# A nanobody interface with a Cystobacterineae immunity-domain protein

## The starting design and its footprint

The starting design was a 119-residue nanobody (VHH) that lay against its target with all three complementarity-determining regions (CDRs) and part of its framework. The target was the Immunity MXAN-0049 protein domain-containing protein from Cystobacterineae, possibly represented here by a single domain. All structures were generated by computation, and the effects on binding were predicted from them rather than measured.

Target sequence: MGFWMIGDRNDGAVLDAYPLNGPEGWRYLESHRLASEFPTGVAMKFSPSFPEQRKVYDFVTNTLNIRVVSKHVRRIVLELAPDDVEFLPVTLMDHQGGVASREHFIMNVLARRDVIDLERADVRMGAILKTEIDRVRNLVLKGDLEPGGPKVFRPLHLRVGTMIDETIHAAFSGAGLTGCKFFPANGWNGKRN

Starting binder sequence: QVQLQESGGGLVQAGGSLRLSCAASGIISILSNQAWYRQTPGKQRERIAIITAFGLILYVDSVKGRFTISRDDAKNTMYLQMNSLIPEDTAVYYCNLVQFLEGEIADFWGRGTQVTVSS

Computed backbone of the complex, before any changes:
Amino acid sequence: MGFWMIGDRNDGAVLDAYPLNGPEGWRYLESHRLASEFPTGVAMKFSPSFPEQRKVYDFVTNTLNIRVVSKHVRRIVLELAPDDVEFLPVTLMDHQGGVASREHFIMNVLARRDVIDLERADVRMGAILKTEIDRVRNLVLKGDLEPGGPKVFRPLHLRVGTMIDETIHAAFSGAGLTGCKFFPANGWNGKRN
Amino acid sequence: QVQLQESGGGLVQAGGSLRLSCAASGIISILSNQAWYRQTPGKQRERIAIITAFGLILYVDSVKGRFTISRDDAKNTMYLQMNSLIPEDTAVYYCNLVQFLEGEIADFWGRGTQVTVSS
């Protein structure tokens, strides 16, 4: 079975600040439910560093190591993997403070899965979080993975990453979603764009 | 605590190249973004290049295609290769590291290095 990494385009709108009235940024990376603490009316503004990049894609590029996705992504994921994620509504604001979208969400990935062969992978482990990978040169997946389990998940040892299975990958590709690239996770070199 | 030190600035003619270095000491979290900023007198500091914790690299339009961010893992050093320099690139250049630690966001800056591009 195969898993895929989700990469980014570099020509659309960019987000580079966590919501001011939401949870602190590190909490979006811990695979904990946030919906009970997530207020209504949360907004995220296009980065002033990229003033000519205004295209609102299905996967919105950001410097925050999170996934911000359209209602179209949400529909597919809720149909195929409703327990793997939660979606936190956000309003996207353009550079002038106008509303660019009310139909986007932070995709908070709740599921974790142990899929990385740390003995065979060419990776560097972190100095502070010593069980986490901080550089991928060549990712290798375990050969004995069970066919069931989460379809959208943060891999153990790679919490900043999001992996999807073949079912999700086929559905995303078939829907023609924008703002994304897909890389096979096995053999991945750590580059997102 | 992380300490950052830039080097490689100087005087260069328009059309020339410089490579800036940012040496980091101390312990760096995988949950960190590294960036180059620049500042001209009387203006706000602007971020011109960033490499995120998970390997996304972005450049602002004014430097895209001319500047390249890179890392040397063995030396714990980040670089900014600056080609095709123009007088408008004259500024103090700062390296920046933002760590996303449990319970806080830690923000570290270097002292800056002057780049002067003469016509």

Residues are numbered sequentially along each chain, without an antibody numbering scheme. In CDR1, binder I27, I30 and L31 gathered around the target loop bearing A127, I128 and L129, while binder N33 hydrogen-bonded to the backbone of target T63. CDR2 placed F54 among target L158, V160, W188 and R192, and L58 against target N10, V14 and F50. From CDR3, F100 met target Y18. The framework supplied salt bridges from R47 to target D16 and from D73 to target R124 and R135.

Each round applied one or two changes to the running best and was judged against it.

## The surface around target T63 and F50

Round 1 combined N33Q in CDR1 with L58F in CDR2, and under these changes predicted affinity for the target fell sharply. The binder could no longer be placed with confidence, so the new side chains had no reliable contacts to examine. The longer glutamine may have spoiled the hydrogen bond to target T63, or phenylalanine may have been too bulky for the space leucine filled against target N10, V14 and F50. Neither change could be blamed alone, and the starting design remained the running best.

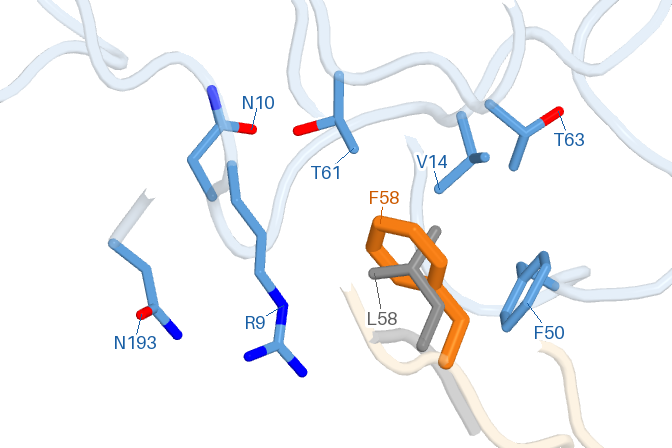
Binder L58F is shown with target residues including N10, V14, F50 and T63, with the old side chain in gray, the new one in orange and the target's residues in blue. Dashes in these pictures mark polar contacts in a single prediction; the text follows the consensus of the predictions, so the two can differ.

## CDR3 and CDR1 around target L129 and W26

Round 2 introduced E102P in CDR3. Applied to this binder, the change was predicted to be beneficial for binding. Glutamate had made no consistent contact with the target, whereas proline rested against target L129. A nonpolar ring suits a leucine neighbour better than a carboxylate does, and proline also restricts the backbone, so both burial and a steadier loop may have contributed. E102P was carried forward.

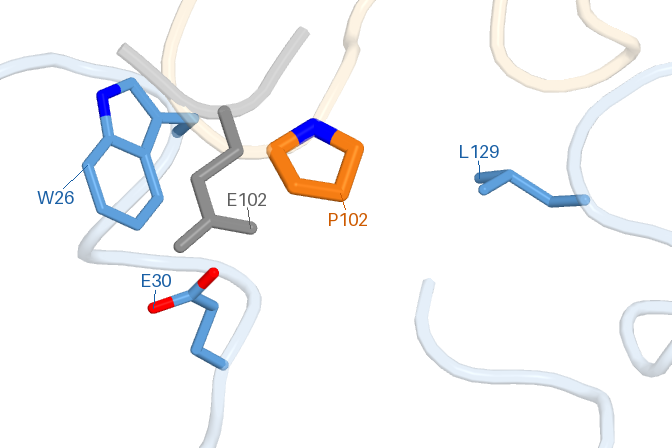
Binder E102P is shown with target W26, E30 and L129.

After I30G in CDR1, the change in round 3, the binder was predicted to bind more tightly. Isoleucine had lain against target E132, I133 and D134, a largely acidic stretch. With glycine there, the binder backbone hydrogen-bonded to target D134 and R135, which suggests that removing the side chain let the main chain approach polar partners. Elsewhere, binder L101 gained contact with target L129, while binder K64 lost a hydrogen bond to target Q53 and binder F100 left target Y18. I30G joined E102P in the running best.

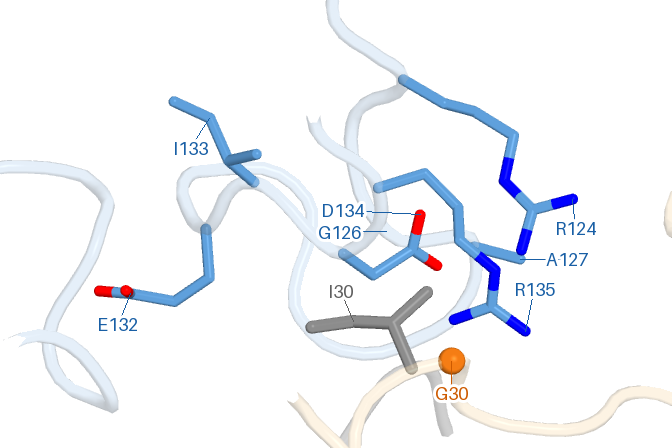
Binder I30G is shown with target residues including E132, I133, D134 and R135.

Round 4 made E104A in CDR3, which in terms of predicted binding was neither a gain nor a loss. Glutamate had lacked a steady partner, and alanine only grazed target W26. Contacts shifted nearby: binder I105 reached target W26 as binder L31 and P102 left it, and binder F100 met target L29 while binder L101 lost target L129. These exchanges may have roughly cancelled. The change was not kept.

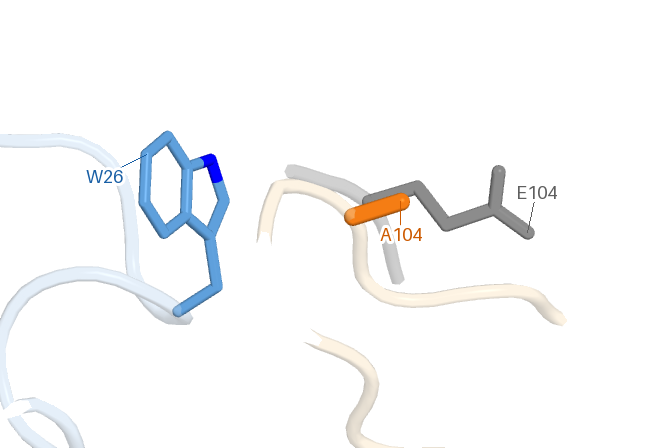
Binder E104A is shown beside target W26.

Round 5 tested I105M, also in CDR3, and there was reason to expect binding to be neither stronger nor weaker. Methionine lay against target Y18 and G25 just as isoleucine had. This patch apparently accepted a branched or a flexible hydrophobic side chain about equally, and isoleucine stayed.

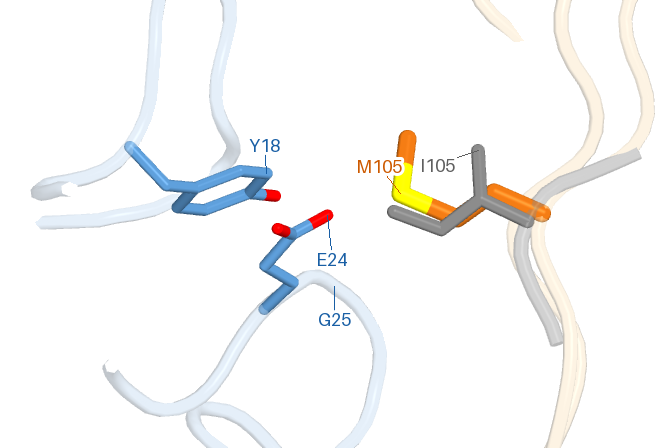
Binder I105M is shown with target Y18, E24 and G25.

Under L101Y, the CDR3 change in round 6, modelled affinity went down. Leucine had contacted both I128 and L129 of the target, but tyrosine retained only I128. A flat ring with a polar hydroxyl probably fitted these aliphatic side chains less well than leucine did. The running best kept L101.

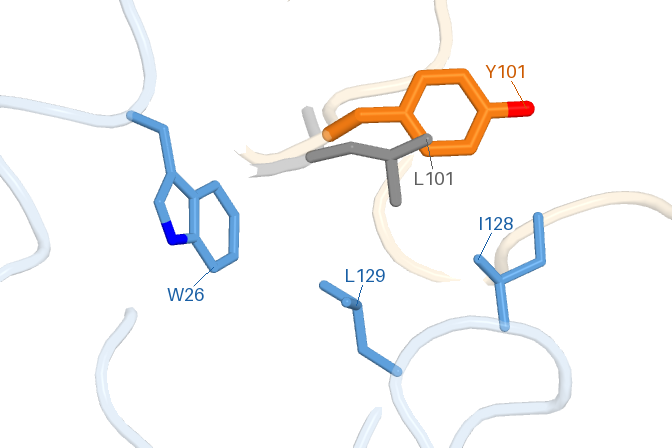
Binder L101Y is shown with target W26, I128 and L129.

## CDR2 near target N10 and N193

Round 7 paired A53S with L58Y in CDR2, and together they were predicted to be strongly detrimental to binding. Alanine had been in slight contact with target N65, D134 and R135, of which serine brushed only N65. Tyrosine kept target F50 but lost leucine's contacts with target N10 and V14. The whole binder shifted. Among other rearrangements, binder L56 moved from target D8 to R9, and binder G55 lost its main-chain hydrogen bond with target R192.

Both rounds that put an aromatic ring at binder position 58 had thus fared very poorly, as might be expected of a site sized for leucine. Each included a second change, however, so this remained an inference. The pair was discarded.

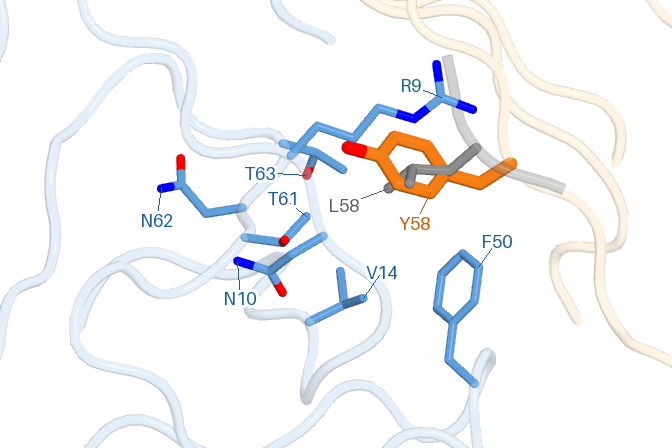
Binder L58Y is shown with target residues including R9, N10, V14 and F50.

After I57S in round 8, the binder was expected to bind as before. This CDR2 position hydrogen-bonded to target N193 through its backbone, and serine preserved the bond. A main-chain interaction can survive a considerable change of side chain, which probably explained the tolerance. The change was not adopted.

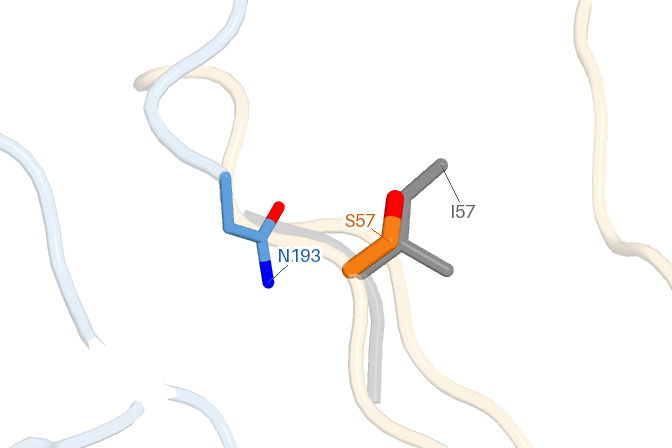
Binder I57S is shown beside target N193.

## CDR1 beside target I128

Round 9 made S29R in CDR1, which in terms of computed binding left the design about level with the running best. Serine had only skimmed target I128 and D134, whereas arginine lay against I128, presumably through its aliphatic stem. Binder L56 and F100 also gained contacts, but the backbone hydrogen bonds from binder G30 to target D134 and from binder G55 to target R192 disappeared. The added packing may have been offset by these losses. Serine was retained.

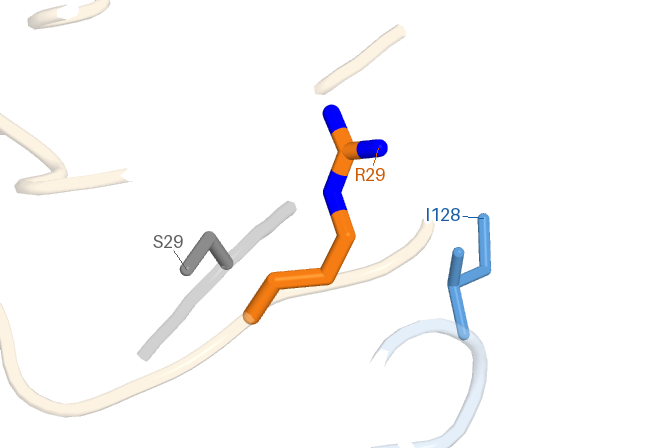
Binder S29R is shown beside target I128.

## CDR2 between target N65 and the C-terminal loop

Round 10 introduced A53V in CDR2, and the prediction gave reason to expect much the same binding. Valine turned alanine's marginal contact with target N65 into a fuller one. The main-chain hydrogen bond with target R192 passed from binder G55 to F54, and binder L31 exchanged target W26 and V160 for R159. There seemed to be room for the larger side chain but no net benefit, so the running best was unchanged.

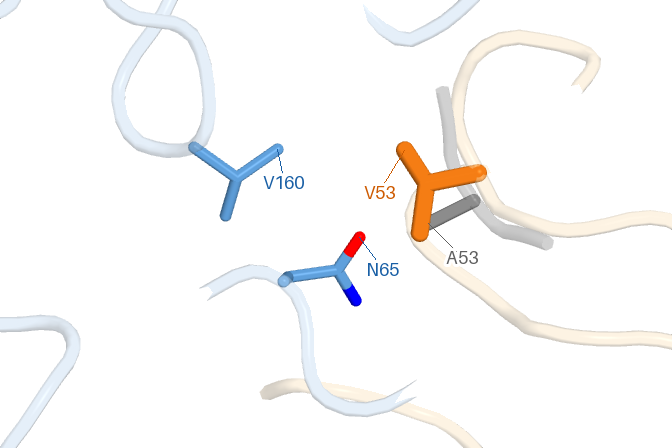
Binder A53V is shown with target N65 and V160.

Round 11 combined A53V with the nearby G55D, and under this pair predicted affinity went up. Valine again met target N65, and binder F54 again took over the bond with target R192 that G55 had held. Aspartate formed a salt bridge with target K191, and in the binder framework R47 gained packing against target D16.

Because A53V alone had been neutral on the same background, the gain pointed to G55D, plausibly because its negative charge complemented the basic K191 and R192 segment of the target. G55D was not tested without valine, so it may have depended on that neighbour. Both changes were carried forward.

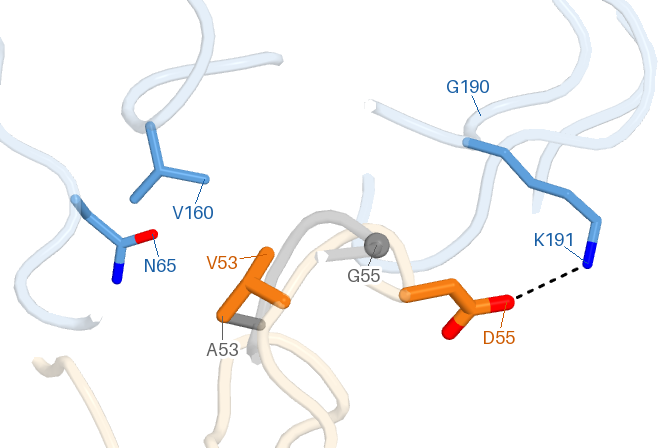
Binder G55D and A53V are shown with target N65, V160, G190 and K191.

After I57L in round 12, the binder was predicted to hold the target about as tightly as the new running best. In this background, isoleucine made only glancing contact with target N10, and leucine did the same. As with serine earlier, the identity of this side chain seemed to matter little. Isoleucine remained.

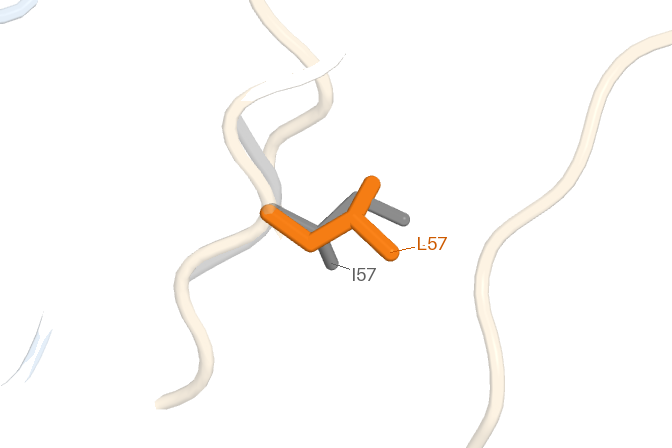
Binder I57L is shown with no target residue close enough to be drawn.

## CDR3 near target W26 and CDR2 near target W188

Round 13 applied E104A to the running best that now carried V53 and D55. In terms of predicted binding, it was again neither an advance nor a setback. Glutamate and alanine each made only light contact with target W26. Similar results on two backgrounds suggested that this CDR3 position was peripheral, and the change was left out.

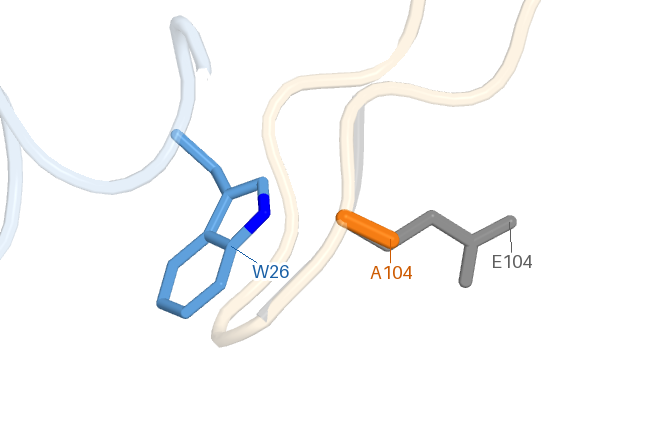
Binder E104A is shown next to target W26.

Round 14 made L101A in CDR3, which for modelled binding was a step backward from the running best. Leucine had rested on target I128, while alanine lost that contact and scarcely reached target W26 and L129. Binder I27 also parted from target A127, and binder F100 from target L29, although binder L31 regained target W26 and V160. With tyrosine and alanine both disfavoured, the position appeared to need an aliphatic side chain of intermediate size. Leucine was kept.

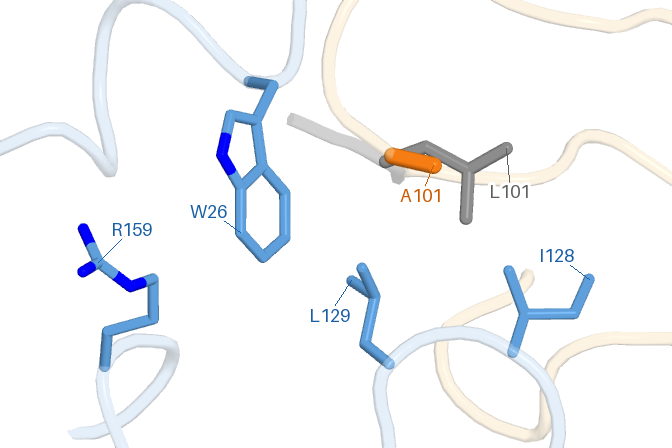
Binder L101A is shown with target W26, I128, L129 and R159.

Round 15 combined F54I in CDR2 with G103R in CDR3, and there was reason to expect that the pair made binding weaker. Isoleucine kept contact with target V160 and W188, added G190 and still hydrogen-bonded to R192 through its backbone, but it lost phenylalanine's packing against L158 and R192. Binder G103 had hardly met target W26 and E30, whereas R103 made backbone hydrogen bonds to both and lay against W26. Meanwhile, binder L58 lost target N10 and V14.

Removing the aromatic ring may have cost more than the new CDR3 contacts returned, but replacing a flexible glycine could also have strained that loop. The two effects could not be separated, and neither change was kept.

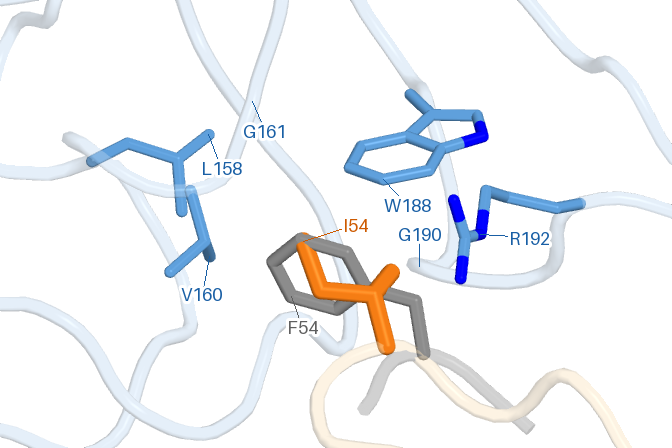
Binder F54I is shown with target L158, V160, G161, W188, G190 and R192.

## The interface as a whole

The best design overall was that of round 11, which carried I30G, A53V, G55D and E102P. It was predicted to bind far better than the starting design, and its interface was modelled with confidence.

Final binder sequence: QVQLQESGGGLVQAGGSLRLSCAASGIISGLSNQAWYRQTPGKQRERIAIITVFDLILYVDSVKGRFTISRDDAKNTMYLQMNSLIPEDTAVYYCNLVQFLPGEIADFWGRGTQVTVSS

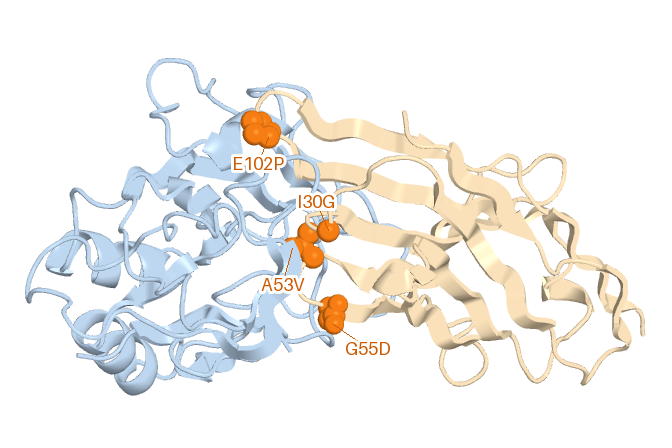
The final complex is shown with the target in pale blue, the binder in pale orange and the side chains that differ from the start as orange spheres.

The predictions favoured a binder with well-fitted nonpolar side chains in CDR2 and CDR3. In CDR2, this meant an aromatic F54 among target L158, V160, W188 and R192, and L58 against target N10, V14 and F50, although both positions were varied only alongside other changes. In CDR3, it meant leucine at 101 against target I128 and proline at 102 against target L129 and R159.

Polar complementarity completed the favoured interface. Glycine at binder position 30 allowed backbone hydrogen bonds to target D134 and R135, and an acidic residue at 55, accompanied by V53, paired with target K191. The best design also retained the hydrogen bond from binder N33 to target T63 and the framework salt bridges to target D16 and R135. Binder positions 29, 57, 104 and 105 tolerated the substitutions tried without profiting from them.

The predictions argued against alanine or tyrosine at binder position 101, against F54I combined with G103R, and most strongly against the paired changes that placed an aromatic ring at 58. Overall, they favoured matching the size and charge of each side chain to its site over simply adding bulk.